Reshaping a minibinder for a Nudix hydrolase domain-containing protein

The target is a Nudix hydrolase domain-containing protein from Mycoplasmatota.

Target sequence: MKESYIEYIRNMVGDKKIILNSTAIVIPDKQNRILLQRRSDNGLWGLPGGLLEMDETIAEGALREVLEETNLKIKITNFIGIFVNRNMVWRNLDKATVYAFGFVGKVVGGNLKINDEESLELRYFNKDEIPLVHSIDNQKIIEAYYENRFNLIEGVNYDGFK

Starting binder sequence: SEKKKLKKDLKNLFIDLARRLILLNIKEDKVPEDSKEGKKIEKAIDKVVKMMRVVQKALKELSQ

In silico complex, binder last:
């Protein structure tokens, strides 16, 4: 399949609001800094990851996006949760609602480098130096990671389960 | 050139608007969706989105 899912669906529905699924991966180092990329489309930082394609599992998509963007091979170690961005504005697209699947990934191979045109810079950040990220879902995923909260469905009250 | 300077200025403006949008999205997340405050934030979001689209159109025209 040569056509990306976003190209496929946009060719059918144009610029109407749609639902998209994405992955976003927290990749910590030994100092518990996390890897961020600076995005070419808006100049803001974000987690490695991206839109799911047709005919792949969520895990396959997460591994593929990280390899494509950073040249790193990762092992998923935790599921952080599912988070929603209702007001995603792309550089030249109408709004989309994005369901982001957040994971923790451990580096198991590869050498970190800028590997595609969507990234301007790759860098590990200390918790207290994390810049404004490009989306609310990325922010919530990072917050949950540092709060040691996992397996979350946004909108569910977990206090009653303890 | 002036065209290059204008294009750079428009790109910087778009980035500033994108930052403003994420800050509004964060603020919106902290209030009930149908509250008075929530509705004011939604109006601000709509205004920022409209401005971003105008800047995107201008950038497209300068690239021709």
């Amino acid at each position: 399949m040569k056509e990306s899912y976003i190209e496929y669906i946009r060719n059918m529905v144009g610029d109407k609001k749609i639902i998209l699924n994405s992955t976003a991966i927290v990749i910590p180092d030994k100092q518990n800094r996390i890897l961020l990329q600076r995005r070419s489309d808006n100049g803001l930082w974000g987690l490695p990851g991206g839109l799911l394609e047709m005919d792949e599992t969520i895990a396959e998509g997460a591994l593929r996006e990280v390899l494509e963007e950073t040249n790193l091979k990762i092992k998923i170690t935790n599921f952080i949760g599912i988070f929603v961005n209702r007001n995603m504005v792309w550089r030249n697209l109408d709004k989309a609602t994005v369901y982001a699947f957040g994971f923790v990934g451990k580096v198991v191979g590869g050498n970190l480098k800028i590997n595609d045109e969507e990234s301007l810079e790759l860098r590990y950040f200390n918790k207290d130096e994390i810049p404004l990220v490009h989306s609310i879902d990325n922010q919530k995923i990072i917050e949950a990671y540092y709060e040691n909260r996992f397996n979350l469905i946004e909108g569910v009250n977990y206090d009653g389960f303890k | 050139s002036e065209k290059k300077k204008l294009k750079k200025d428009l790109k910087n403006l778009f980035i500033d608007l994108a930052r403003r949008l994420i800050l509004l999205n964060i603020k919106e997340d902290k209030v009930p969706e149908d509250s008075k405050e929530g509705k004011k934030i939604e109006k601000a979001i709509d205004k920022v989105v409209k401005m971003m689209r105008v800047v995107q159109k201008a950038l497209k025209e300068l690239s021709q």

All structures and binding effects here are computed estimates that only experiments could confirm.

Problem: What happens when the starting binder takes L to W at position 23 and E to L at position 28, both in helix 1?

Solution: Predicted affinity hardly moves, and the start, which has no reliably modelled binding position, remains the running best. W23 rests against the target's L132 and L28 grazes its N87, apparently too little to anchor the helix.

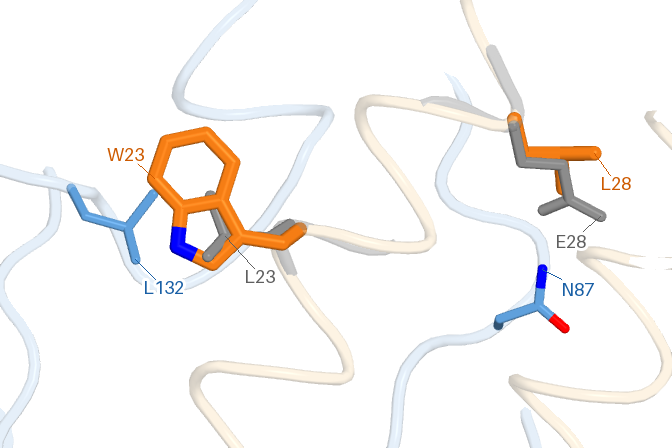
L to W at position 23 and E to L at position 28 near target N87 and L132, with old side chains gray, new ones orange and target residues blue. Throughout, dashed lines are the polar contacts of just the one model drawn; the text goes by what most predictions agree on, which may be fewer bonds.

Problem: What does I to L at position 15, in helix 1, do?

Solution: The calculation shows no real preference, so I15 stays. L15 meets the target's N42 and L44, but rearranging a hydrocarbon side chain offers them no new chemistry.

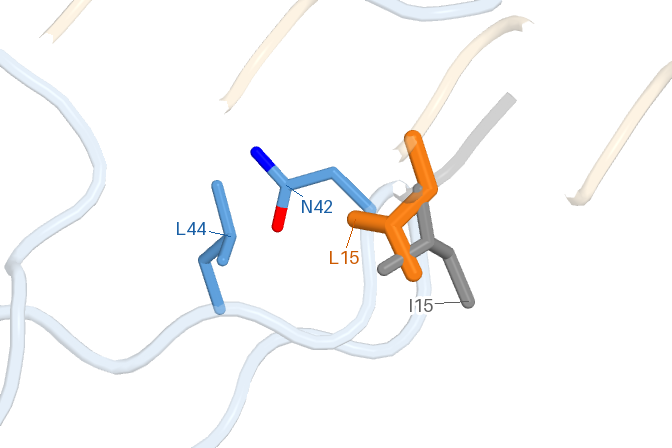
I to L at position 15, with target N42 and L44.

Problem: How does the binder fare with I to Q at position 22, in helix 1, and I to M at position 45, in helix 2?

Solution: The modelled interface improves, making this the running best. Q22 lies along the target's L132, H134 and S135 and hydrogen bonds to the backbone of V133 and S135, while M45 contacts target N87. Glutamine's amide can pair with exposed backbone as isoleucine's side chain cannot, which may fix the helix in place, though neither mutation is tested alone.

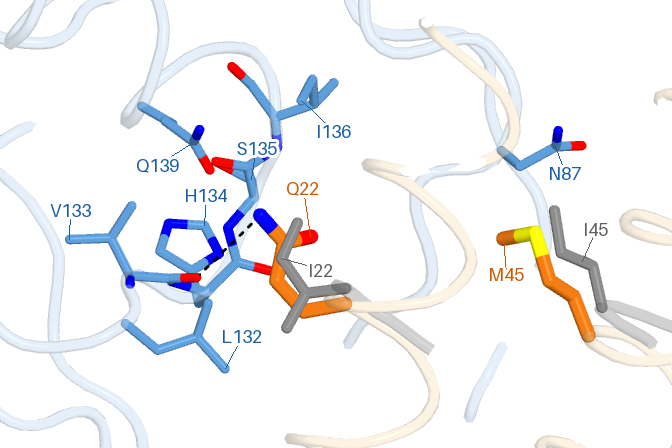
I to Q at position 22 and I to M at position 45, with target N87 and the stretch from L132 to I136.

Problem: What follows from E to Y at position 33, in the binder's loop?

Solution: Predicted affinity rises, and Y33 is kept. Glutamate only skims the target's R86, whereas tyrosine settles against it. A broad ring probably offers this arginine more than a poorly placed opposite charge, enough to outweigh binder R19 losing touch with target L44.

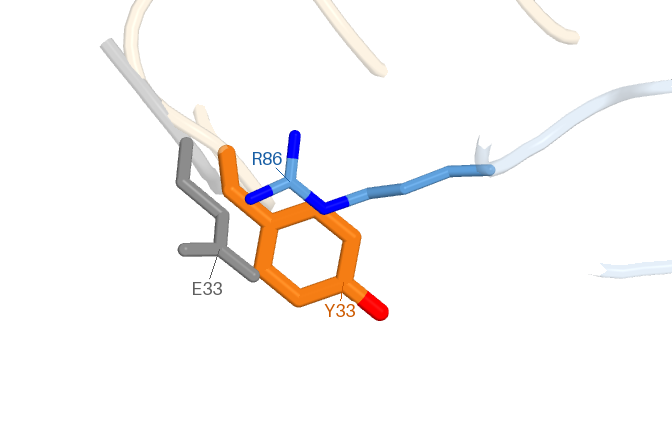
E to Y at position 33, with target R86.

Problem: What about R to A at position 19, in helix 1, with D to A at position 46, in helix 2?

Solution: The calculation disfavors the pair, and both are dropped. R19 leans on target L132, while A19 only brushes L132 and L44. A46 cannot keep D46's salt bridge to target K95. Binder N25, R53 and Q56 also lose polar links to target N85, D94 and R91, respectively. This round alone cannot apportion the blame.

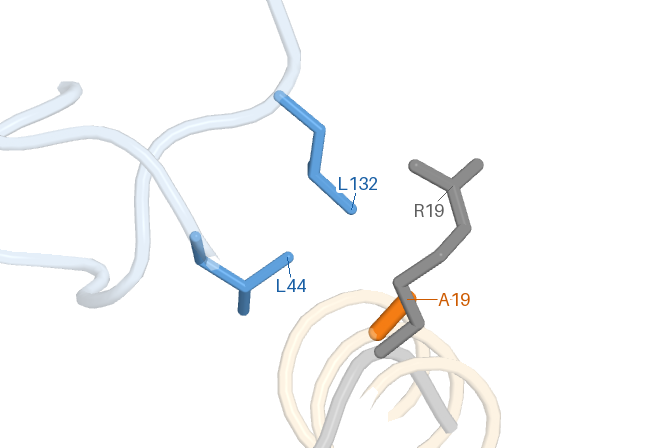
R to A at position 19, with target L44 and L132.

Problem: How do R to I at position 19 and, in helix 2, Q to Y at position 56 compare with the running best?

Solution: Predicted affinity falls, so neither stays. I19 contacts target L44 and L132, and Y56 retains the hydrogen bond to target R91's backbone while shifting from L93 toward R91 and N92. Although new contacts form elsewhere, binder A18, N25 and M52 lose their links to target L44, N85 and L93. The substitutions may disturb how the helices sit.

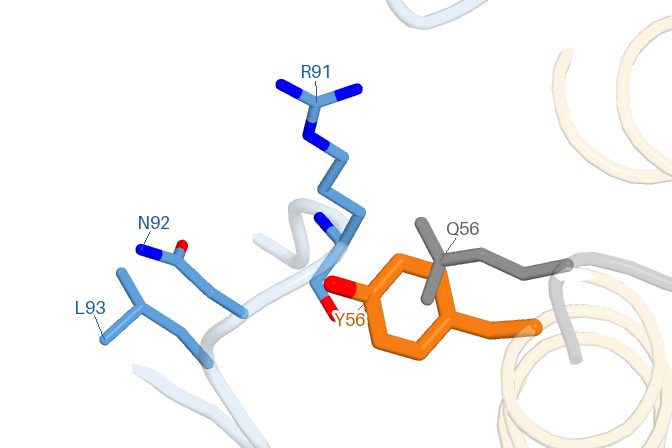
Q to Y at position 56, with target R91, N92 and L93.

Problem: What does Q to V at position 56 do by itself?

Solution: The modelled interface deteriorates, and Q56 remains. Valine touches target R91 but gives up the backbone hydrogen bond and the L93 contact, while binder A18 and N25 again lose contacts. A short, branched side chain seems a poor substitute for a flexible polar one here.

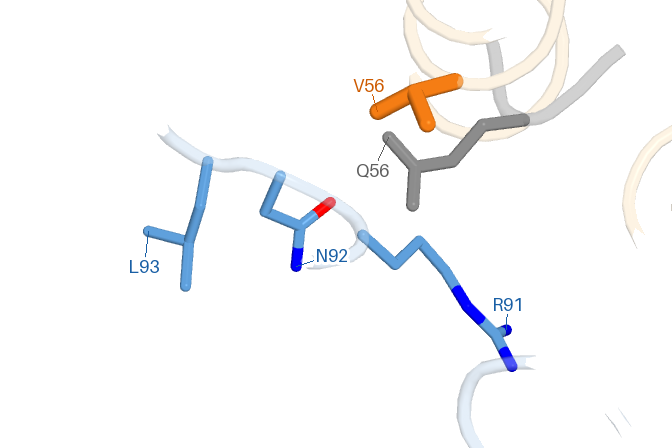
Q to V at position 56, with target R91, N92 and L93.

Problem: What comes of I to T at position 26, in helix 1, plus D to E at position 46?

Solution: This combination lowers predicted affinity and is discarded. The smaller T26 scarcely reaches target I136 and Q139, which I26 sits against. E46 keeps its charge but loses the salt bridge to target K95, suggesting that length matters too. Binder Q22 and R53 also lose polar links to target S135 and D94. Either mutation could be responsible.

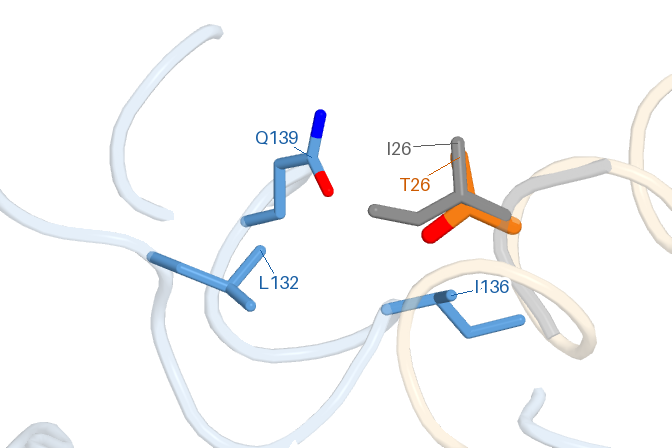
I to T at position 26, with target L132, I136 and Q139.

Problem: How does the binder respond to L to Y at position 21, in helix 1, and V to I at position 49, in helix 2?

Solution: The calculation favors the pair, and both join the running best. Y21 preserves leucine's contact with target V89 and also reaches N87, hydrogen bonding to its backbone. Where V49 only grazes the target, the larger I49 fits against its V89 and K95. Binder N25 gains a hydrogen bond to target N87 as well. Together, the larger residues appear to fill available space.

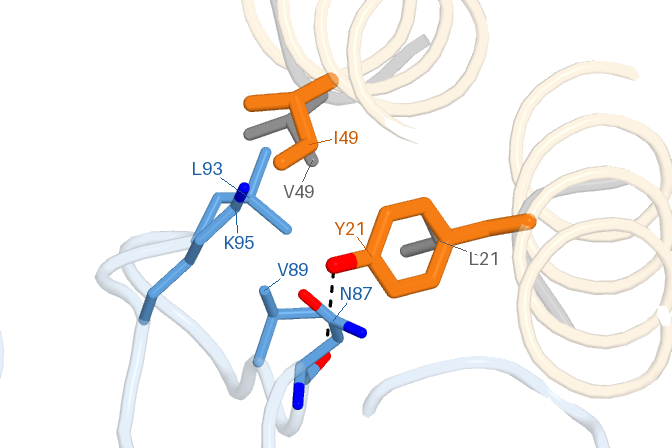
L to Y at position 21 and V to I at position 49, with target N87, V89, L93 and K95.

Problem: What is the effect of Y to I at position 21?

Solution: Predicted affinity falls, so Y21 stays. Isoleucine loses target N87 and scarcely meets V89, and binder N25 loses its hydrogen bonds to target N85 and N87. New bonds from binder Q22 and E42 do not compensate. This isolates a contribution from tyrosine, probably through its reach and hydrogen bonding.

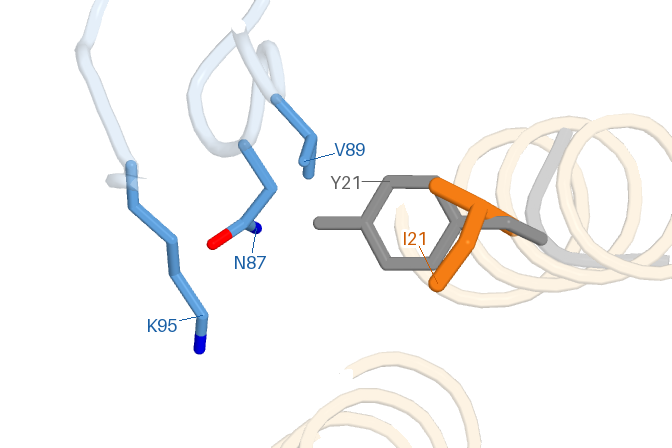
Y to I at position 21, with target N87, V89 and K95.

Problem: What happens with R to A at position 19 alone?

Solution: Predicted affinity is about level, and the running best keeps R19. Contact with target L132 thins, while binder Q22 gains a hydrogen bond to target I136's backbone. The earlier double alanine setback therefore probably came from losing D46, although the binder has since changed.

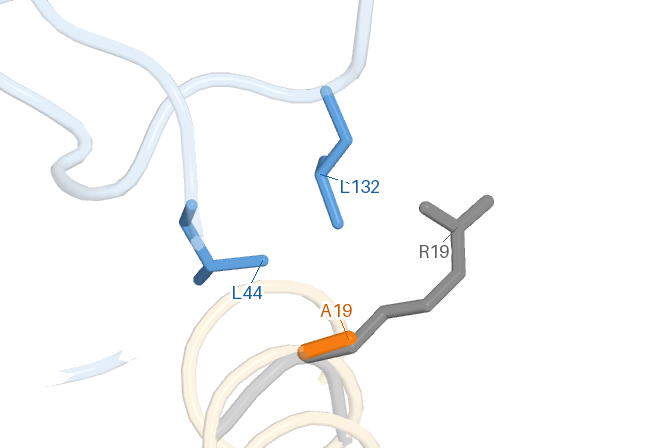
R to A at position 19, with target L44 and L132.

Problem: How does I to T at position 15 fare?

Solution: The modelled interface improves, and T15 is carried forward. Threonine keeps isoleucine's contact with target G43 and adds N42, hydrogen bonding to its backbone. Binder A18 now meets N42 too. A small polar side chain seems to suit this target loop, where leucine made little difference in the starting binder.

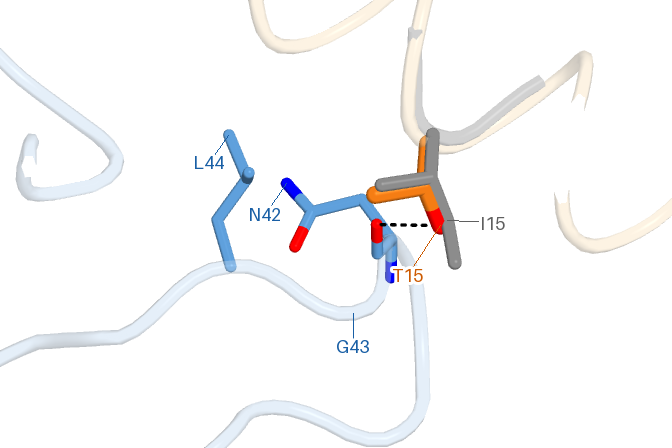
I to T at position 15, with target N42, G43 and L44.

Problem: What about F to M at position 14, in helix 1, with R to K at position 53, in helix 2?

Solution: The calculation finds little difference, and neither is adopted. M14 keeps target N42 but loses L93. K53 still touches target L93, without arginine's salt bridge to D94 or hydrogen bonds to the N92 and L93 backbone. The contacts do not explain why these losses cost so little.

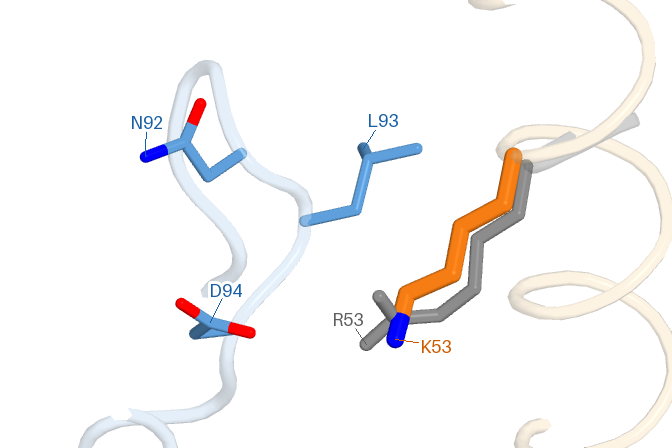
R to K at position 53, with target N92, L93 and D94.

Problem: And R to K at position 53 on its own?

Solution: Predicted affinity again holds steady, leaving R53 in place. The same polar links disappear, so they seem dispensable with lysine here, and M14 was probably not masking a penalty.

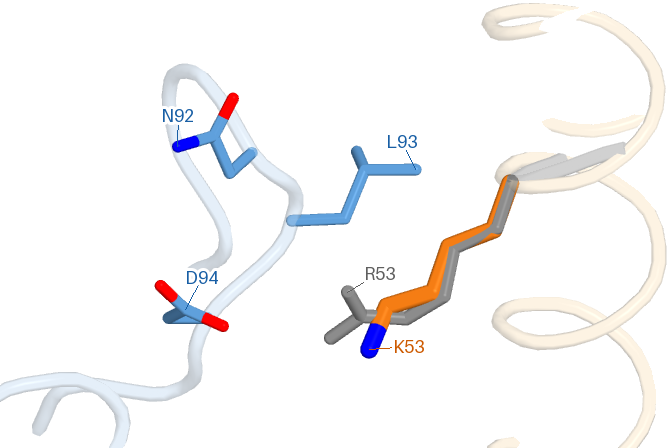
R to K at position 53, beside target N92, L93 and D94.

Problem: What do Q to K at position 56 and K to S at position 57, both in helix 2, bring?

Solution: The modelled interface is about as good as before, and the running best stands. K56 preserves the hydrogen bond to target R91's backbone, consistent with a preference for flexible polar side chains. Neither residue at position 57 steadily contacts the target.

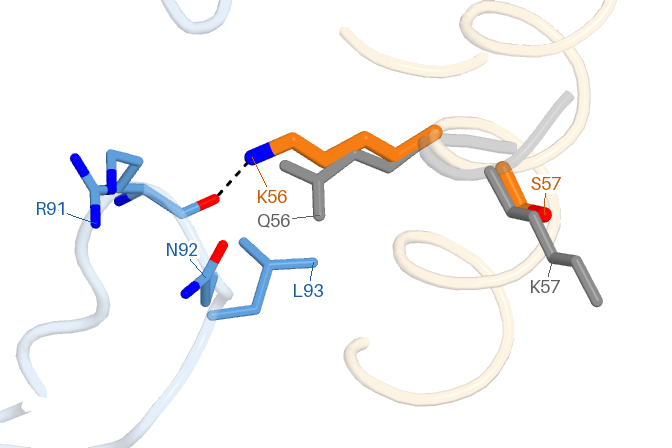
Q to K at position 56 and K to S at position 57, with target R91, N92 and L93.

Problem: What results from E to D at position 28?

Solution: Predicted affinity is essentially unchanged, so E28 stays. Both acids hydrogen bond to target N87, which appears to tolerate either length.

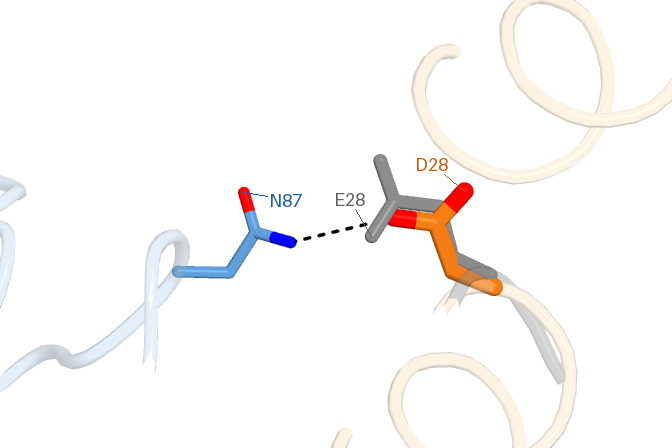
E to D at position 28, with target N87.

The best design overall carries T15, Y21, Q22, Y33, M45 and I49. The calculation favors it by a wide margin over the start and models its interface confidently.

Final binder sequence: SEKKKLKKDLKNLFTDLARRYQLLNIKEDKVPYDSKEGKKIEKAMDKVIKMMRVVQKALKELSQ

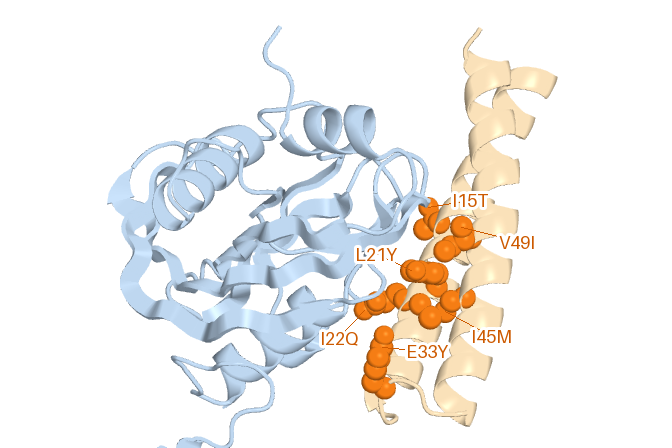
The final complex, with the target pale blue, the binder pale orange and side chains that differ from the start as orange spheres.

For this target, the predictions favor side chains that hydrogen bond to loop backbone while fitting closely against it: a small hydroxyl at binder position 15 for target N42, tyrosine at 21 for N87, and an amide at 22 for V133 through I136. They also favor an aromatic ring at 33 against target R86. Binder I26, M45 and I49 supply nonpolar bulk against target I136, N87 and V89, though their individual contributions, like Q22's, are not isolated.

The predictions further favor keeping binder D46 beside target K95, a flexible polar residue at 56, and binder N25's hydrogen bond to target N85, which vanishes in several disfavored designs. They argue against isoleucine at 21 and valine at 56 and, less certainly, tyrosine at 56, threonine at 26 or replacing D46. Positions 14, 19, 28, 53 and 57 appear more forgiving.